# Reading an interface: a minibinder for thiamine-phosphate pyrophosphorylase

Our target is a Bacillaceae protein annotated as thiamine-phosphate pyrophosphorylase, and the chain shown may be just one domain of it.

Target sequence: MTNILDALLIVREIYVNMPKRHEEVQRLIKTCELEIDDLQHVMEFASLSASKGFEIYRQMKDVRHRRRQLKNELEILEVIKRLQTVGKPSEKVLNQTMGDVRKILNNQENRCYSMRVRKDLQELVK

The site is largely helical, bringing together the beginning of the chain and a stretch toward its end. Leucines, isoleucines and methionines form a hydrophobic surface bordered by charged and polar residues.

Our 94-residue minibinder meets it mainly with its first two helices.

Starting sequence: SKEEAEELLELLRHALMIAAIIISAYRRQNQIPDWVRRLARLVRRFYEKFKEKEAKEVPEEKREEIDRLFKRVEREFPALEKKEEKKEKEEKKS

The two are predicted to dock like this:
Amino acid sequence: MTNILDALLIVREIYVNMPKRHEEVQRLIKTCELEIDDLQHVMEFASLSASKGFEIYRQMKDVRHRRRQLKNELEILEVIKRLQTVGKPSEKVLNQTMGDVRKILNNQENRCYSMRVRKDLQELVK
Amino acid sequence: SKEEAEELLELLRHALMIAAIIISAYRRQNQIPDWVRRLARLVRRFYEKFKEKEAKEVPEEKREEIDRLFKRVEREFPALEKKEEKKEKEEKKS
Repeated sequence: MTNILDALLIVREIYVNMPKRHEEVQRLIKTCELEIDDLQHVMEFASLSASKGFEIYRQMKDVRHRRRQLKNELEILEVIKRLQTVGKPSEKVLNQTMGDVRKILNNQENRCYSMRVRKDLQELVK
Repeated sequence: SKEEAEELLELLRHALMIAAIIISAYRRQNQIPDWVRRLARLVRRFYEKFKEKEAKEVPEEKREEIDRLFKRVEREFPALEKKEEKKEKEEKKS
């Protein structure tokens, strides 16, 4: 009884809830992008006091951080999506997918931004 | 029916394979989505009950495959399981 229920719940997480989360993450990223756009227009067109300008900077930083976290999650969801659409993946495909996920996580952990023009700012981003 | 049970078992096998990959993906992450935490809890609970009952309802060849999947999950599970166990204990105390 309870073992069958737990099995059904696992199946539901993988095949129902995970695709729903994938769609939600995409939607949340779009919302973050629109919010960033709003903040950029405020920076361009508004006359801001020093304190209000700092508030806008903090909001921009927070939204971009949220977007990065969502993008990191999306990268994993995209790789896993391949396994959800095939009927019976081979052991080789599963092992390769696991390797791909590990590479993605390593890249996310070791991400480092290199300045393209403002080299004088590179020390601020470690 | 027997046919429906075999289809569910095969679907569960695939779900557990995917779960193992996901749990492995997040084992060292500081921010773990709630659905991942929930999945890890369900997999752990299923595995504990599976071992307790010795899975006599499952054909032997599929039992071995499921056991290999759980061993793979077990290698990646401790970090996620520690975080989830702490959350569960806090809920019980409150």

All structures and binding effects here are computed estimates that only experiments could confirm. Each variant edits the binder and is compared with the reference, the best design so far.

## 1. Positions 10 and 24

We begin with E to P at position 10 and S to T at position 24. The modelled interface improves.

In the binder's first helix, E10 forms a salt bridge with target K88, which proline only grazes. S24 hydrogen-bonds to target R102, whereas threonine, with its extra methyl, rests against target M98. The binder also shifts, and its R13 gains a salt bridge with target E91. The benefit could come from either edit or from the repositioning. Both edits enter the reference.

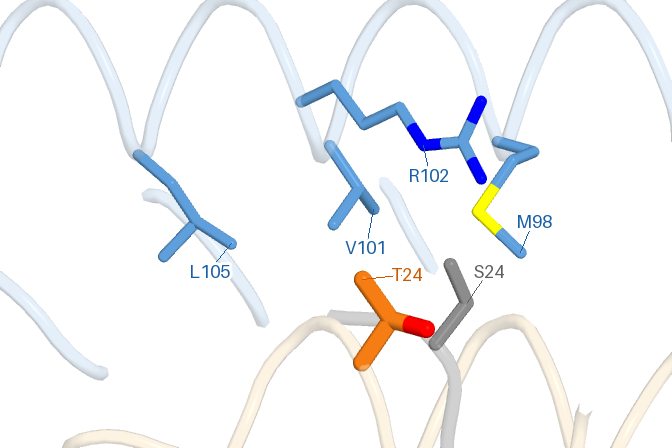
S to T at position 24 near target M98 and R102, with the old side chain gray, the new one orange and target residues blue. Each close-up shows one of several predicted models, with close polar atoms joined by dashes; the discussion ignores those that don't recur across predictions.

## 2. Positions 18, 21 and 42

Next come I to V at position 18, I to T at position 21 and L to R at position 42. The combination is computed to be unfavorable.

Both smaller side chains in the first helix lose target L83, and T21 also loses target L94. In the second helix, R42 still lies against target L9 and I10 but brings a positive charge near target R12. Thinner packing and repulsion are both plausible costs. We keep the reference.

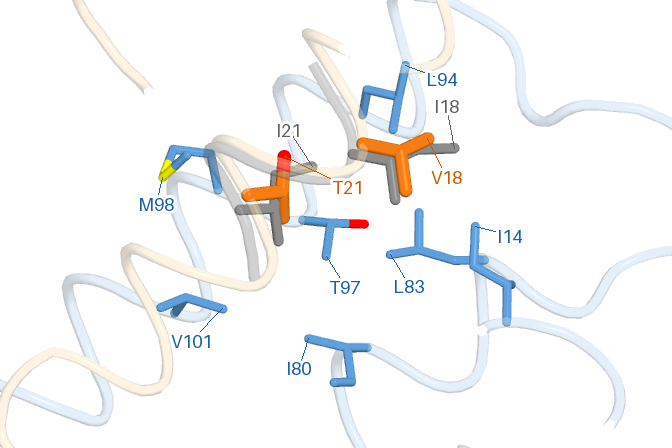
I to V at position 18 and I to T at position 21, with target I14, L83, L94 and M98.

## 3. Positions 17 and 21

With M to H at position 17 and I to V at position 21, the design is expected to be a weaker binder.

The binder's M17 lies along target E91 and L94, while histidine keeps only L94. Its I21 spans target L83, L94, T97 and M98, while valine, one carbon shorter, reaches only M98. The binder shifts too, losing the salt bridge to target E91. Reduced hydrophobic coverage may be responsible, and neither edit is kept.

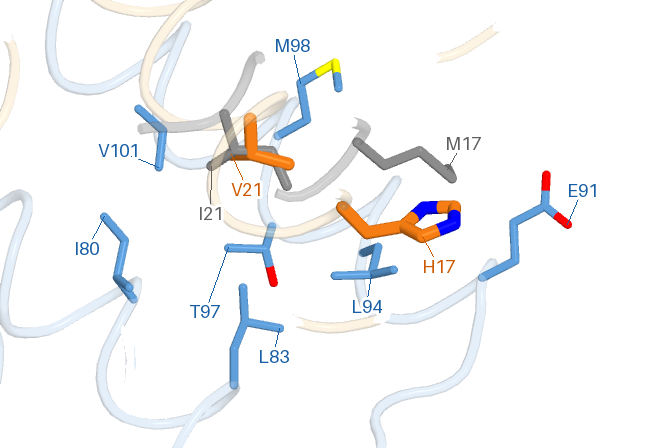
M to H at position 17 and I to V at position 21, beside target E91, L94 and M98.

## 4. Positions 21 and 38

Now we pair I to T at position 21 with R to L at position 38. The modelled interface deteriorates sharply.

Of the isoleucine's partners, threonine retains only target M98. In the binder's second helix, leucine still touches target E13 but cannot form arginine's salt bridge with it. Hydrophobic packing and a charge pair disappear together, so we cannot apportion the damage. The reference stands.

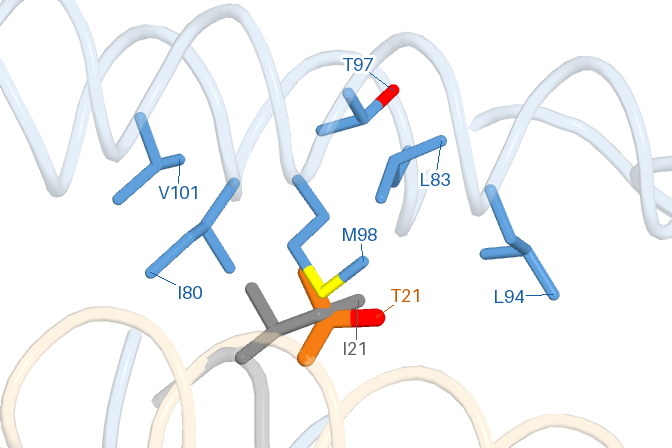
I to T at position 21 among target L83, L94, T97 and M98.

## 5. Position 35

A single edit, W to F at position 35, is computed to be favorable.

Near the start of the binder's second helix, tryptophan contacts target E13, N17, M18 and R21. Phenylalanine gives up E13 and keeps the rest. The smaller ring may sit more comfortably here, although the contacts alone do not explain the gain. F35 is carried forward.

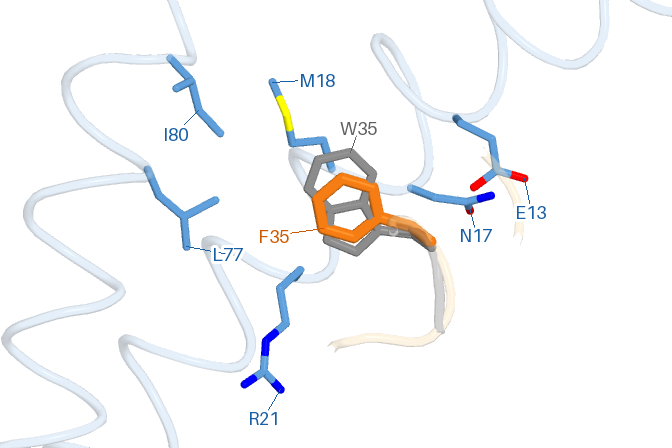
W to F at position 35, facing target N17, M18 and R21.

## 6. Positions 25, 28 and 53

Here we have A to S at position 25, R to V at position 28 and K to E at position 53. We expect a much weaker binder.

The binder's A25 nestles against target I76 and V101, a nonpolar setting that serine only brushes. In the following loop, valine trades arginine's salt bridge with target E109 for contact with target L105. Position 53 goes from grazing target T2 to having no steady partner, so the other edits seem likelier causes. None is retained.

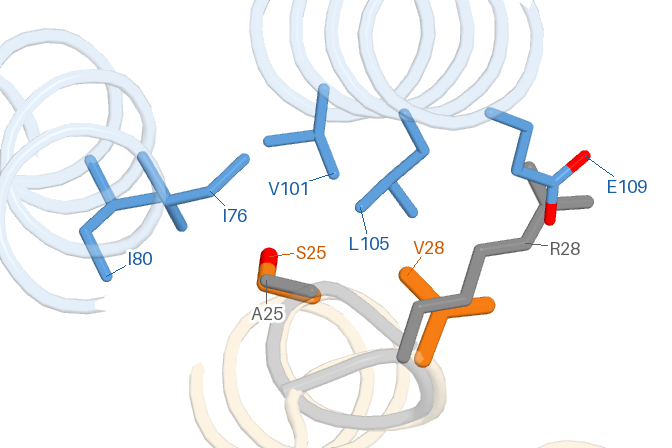
A to S at position 25 and R to V at position 28, with target I76, V101, L105 and E109.

## 7. Positions 45 and 46

The edits are R to K at position 45 and F to T at position 46. Together they are computed to be strongly unfavorable.

Both sit in the binder's second helix. R45 forms a salt bridge with target D6, but lysine, despite its matching charge, hardly reaches it. The F46 ring covers target N3, D6 and A7, whereas threonine makes only glancing contacts. This end of the interface appears to lose its grip, and we stay with the reference.

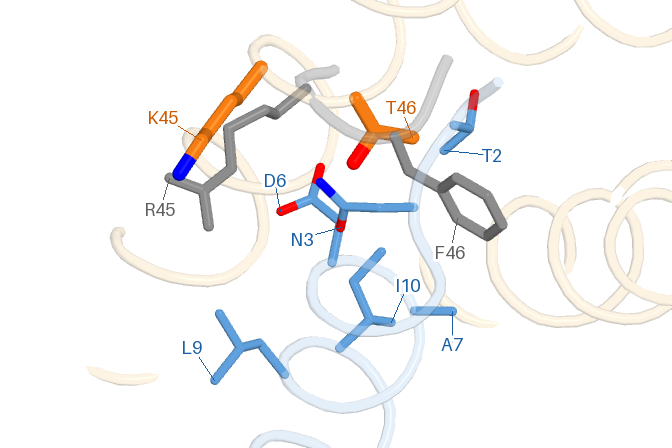
R to K at position 45 and F to T at position 46, opposite target N3, D6 and A7.

## 8. Position 49

After K to S at position 49, the modelled interface is about as good as before.

The binder's lysine touches target N3 and forms a salt bridge with target D6. Serine offers a hydrogen bond to N3 instead. That may compensate, or the bridge may be dispensable because binder R45 also pairs with D6. The reference keeps K49.

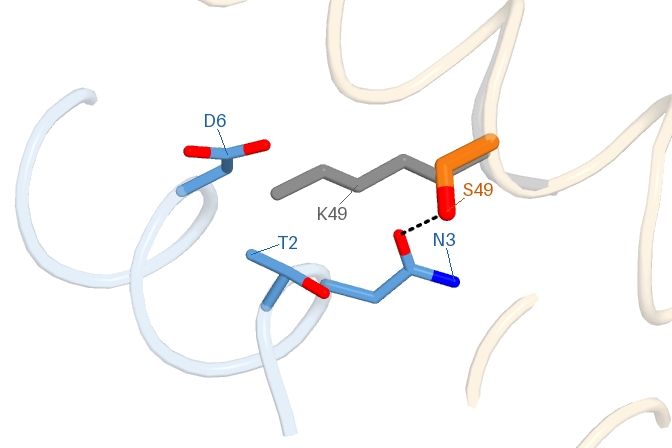
K to S at position 49, near target N3 and D6.

## 9. Positions 8 and 46

Take L to W at position 8 with F to M at position 46. The modelled interface deteriorates.

In the binder's first helix, position 8 moves from target N3 to I4. M46 preserves the phenylalanine's partners, adding target I10 and a backbone hydrogen bond to N3. However, neighboring binder residues V43, R45 and K49 each lose some packing. New contacts at an edited position may thus be offset around it. Both edits are dropped.

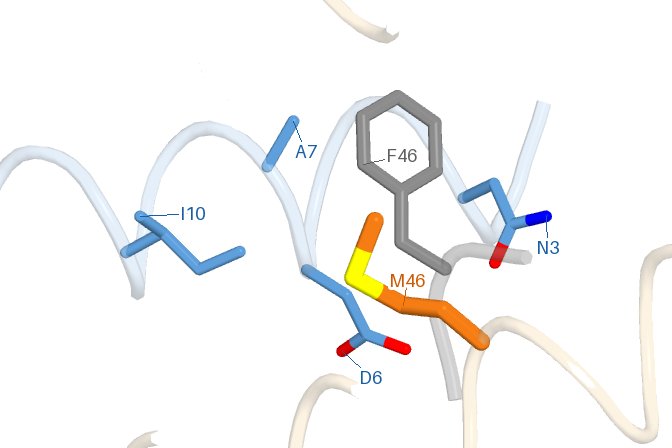
F to M at position 46, with target N3, D6, A7 and I10.

## 10. Position 30

On its own, N to S at position 30 is computed to be roughly neutral.

This binder loop residue stays against target Q69 and adds a hydrogen bond to it. Next door, binder Q29 leaves target I76 and hydrogen-bonds to target Q108. Such bonds compete with water, which may explain the lack of net benefit. The reference is unchanged.

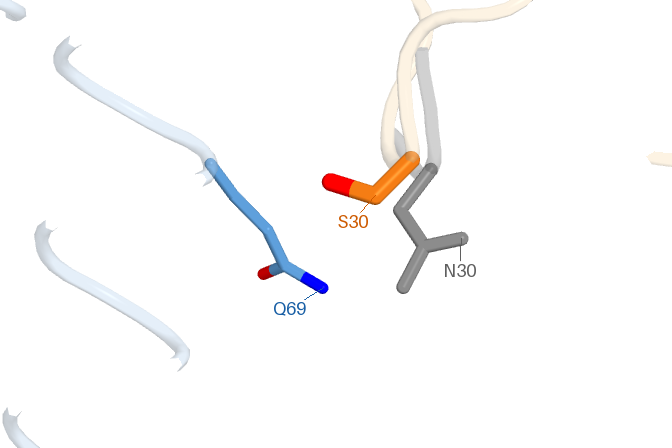
N to S at position 30, beside target Q69.

## 11. Positions 17 and 35

Combining M to K at position 17 with F to I at position 35 gives what is expected to be a far weaker binder.

Lysine gains a salt bridge with target E91 and still touches target L94, though it brings charge close to that hydrophobic residue. Isoleucine keeps target N17 and M18 but loses R21, perhaps for lack of a broad, flat ring. Either edit could carry the cost, and neither goes forward.

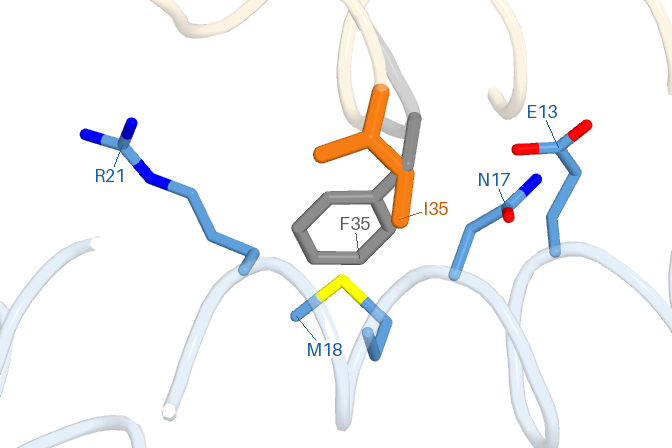
F to I at position 35, near target N17, M18 and R21.

## 12. Positions 18 and 38

Now consider I to D at position 18 and R to H at position 38. This pair is computed to be unfavorable.

Aspartate touches the same target residues as isoleucine, I14 and L83, but burying a charge between hydrophobic side chains is usually costly. Histidine, shorter than arginine and mostly uncharged, stays against target E13 without the salt bridge. Both mismatches may contribute, and the reference holds.

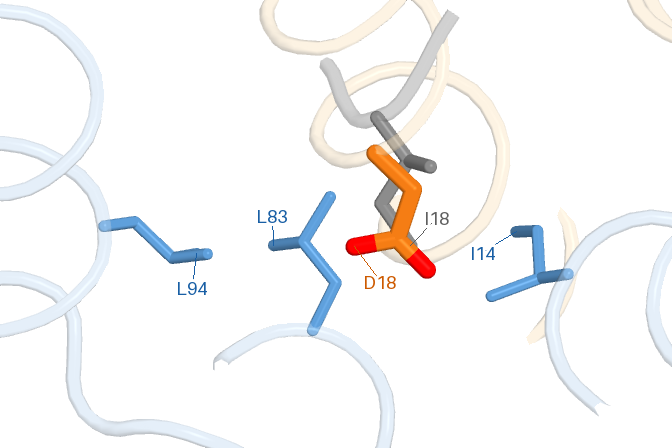
I to D at position 18, with target I14, L83 and L94.

## 13. Position 28

With R to M at position 28 alone, the modelled interface deteriorates.

Like valine earlier, methionine in this binder loop contacts target L105 and gives up the salt bridge to target E109. This time the edit is isolated, suggesting that the charge pair is worth more than the hydrophobic contact. R28 stays.

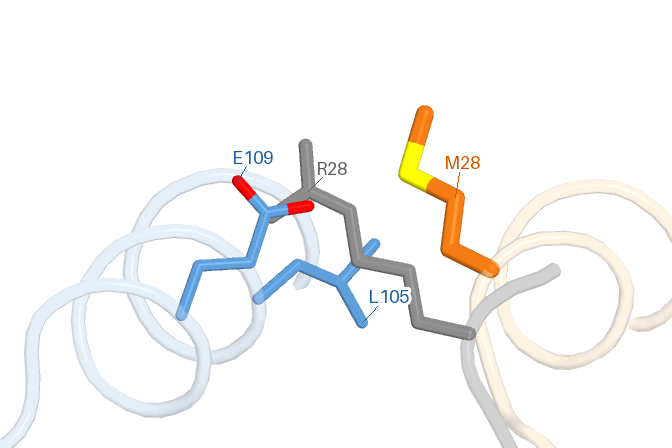
R to M at position 28, near target L105 and E109.

## 14. Positions 14, 30 and 54

This variant carries H to L at position 14, N to S at position 30 and E to Q at position 54. It is expected to be a stronger binder.

The binder's H14 contacts target K88 and L94 and hydrogen-bonds to the backbone of target P89. Leucine instead packs against K88 and P89, whose carbon-rich portions could suit it. S30 again hydrogen-bonds to target Q69, and Q54 preserves the glutamate's hydrogen bond to target N3 while shedding its charge.

Because S30 was neutral alone, the gain probably involves position 14 or 54, but we cannot separate them. All three edits join the reference.

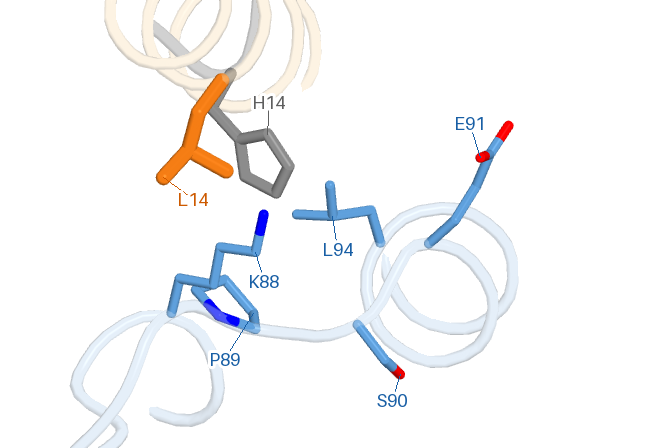
H to L at position 14, against target K88 and P89.

## 15. Position 72

The edit R to K at position 72 leaves the modelled interface essentially as good as it was.

From the binder's third helix, arginine only skims target M98, and lysine has no lasting target contact. There is apparently little to lose here. We retain R72.

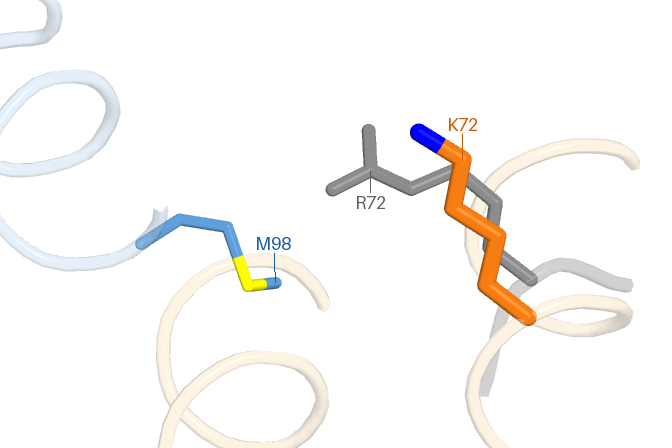
R to K at position 72, near target M98.

## 16. Positions 13 and 21

We turn to R to K at position 13 and I to L at position 21. These edits are computed to be highly unfavorable.

K13 maintains the salt bridge with target E91. Leucine keeps target L83, T97 and M98 but exchanges L94 for I80, while binder I22 and A25 lose target L83 and V101, respectively. Leucine's different branching may disturb this close packing, though the lysine could also contribute. Neither edit is adopted.

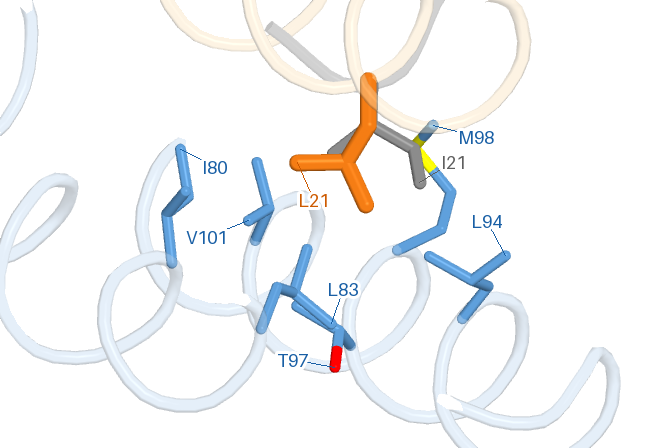
I to L at position 21 among target I80, L83, L94, T97 and M98.

## The resulting design

The best design is variant 14, which carries P10, L14, T24, S30, F35 and Q54. Its interface is confidently predicted, and it is expected to be a much stronger binder than the starting design.

Final sequence: SKEEAEELLPLLRLALMIAAIIITAYRRQSQIPDFVRRLARLVRRFYEKFKEKQAKEVPEEKREEIDRLFKRVEREFPALEKKEEKKEKEEKKS

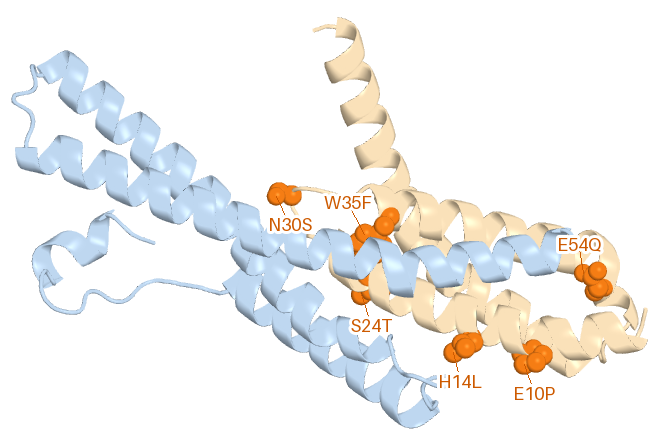
The whole final complex, with the target pale blue, the binder pale orange and side chains that differ from the start as orange spheres.

## What this target wants

The predictions favor a closely fitted hydrophobic face on the binder's first helix: I18 against target I14 and L83, I21 among target L83, L94, T97 and M98, and small A25 against target I76 and V101. M17 and L14 extend that face toward target L94 and P89. Every variant altering position 21 is computed to be unfavorable, though each includes another edit.

On the second helix, they favor phenylalanine over tryptophan at position 35, facing target N17, M18 and R21. They also support keeping L42 by target L9 and I10, and F46 over target N3, D6 and A7.

Around the edges, they favor arginines paired with acidic residues: binder R28 with target E109 most clearly, and more tentatively R38 with target E13 and R45 with target D6. Binder positions 30, 49 and 72 tolerate the substitutions tried.

The modelled results argue against shrinking or reshaping the central hydrophobic side chains, burying charge among them, placing positive charge near target R12, or trading those arginine salt bridges for nonpolar contacts.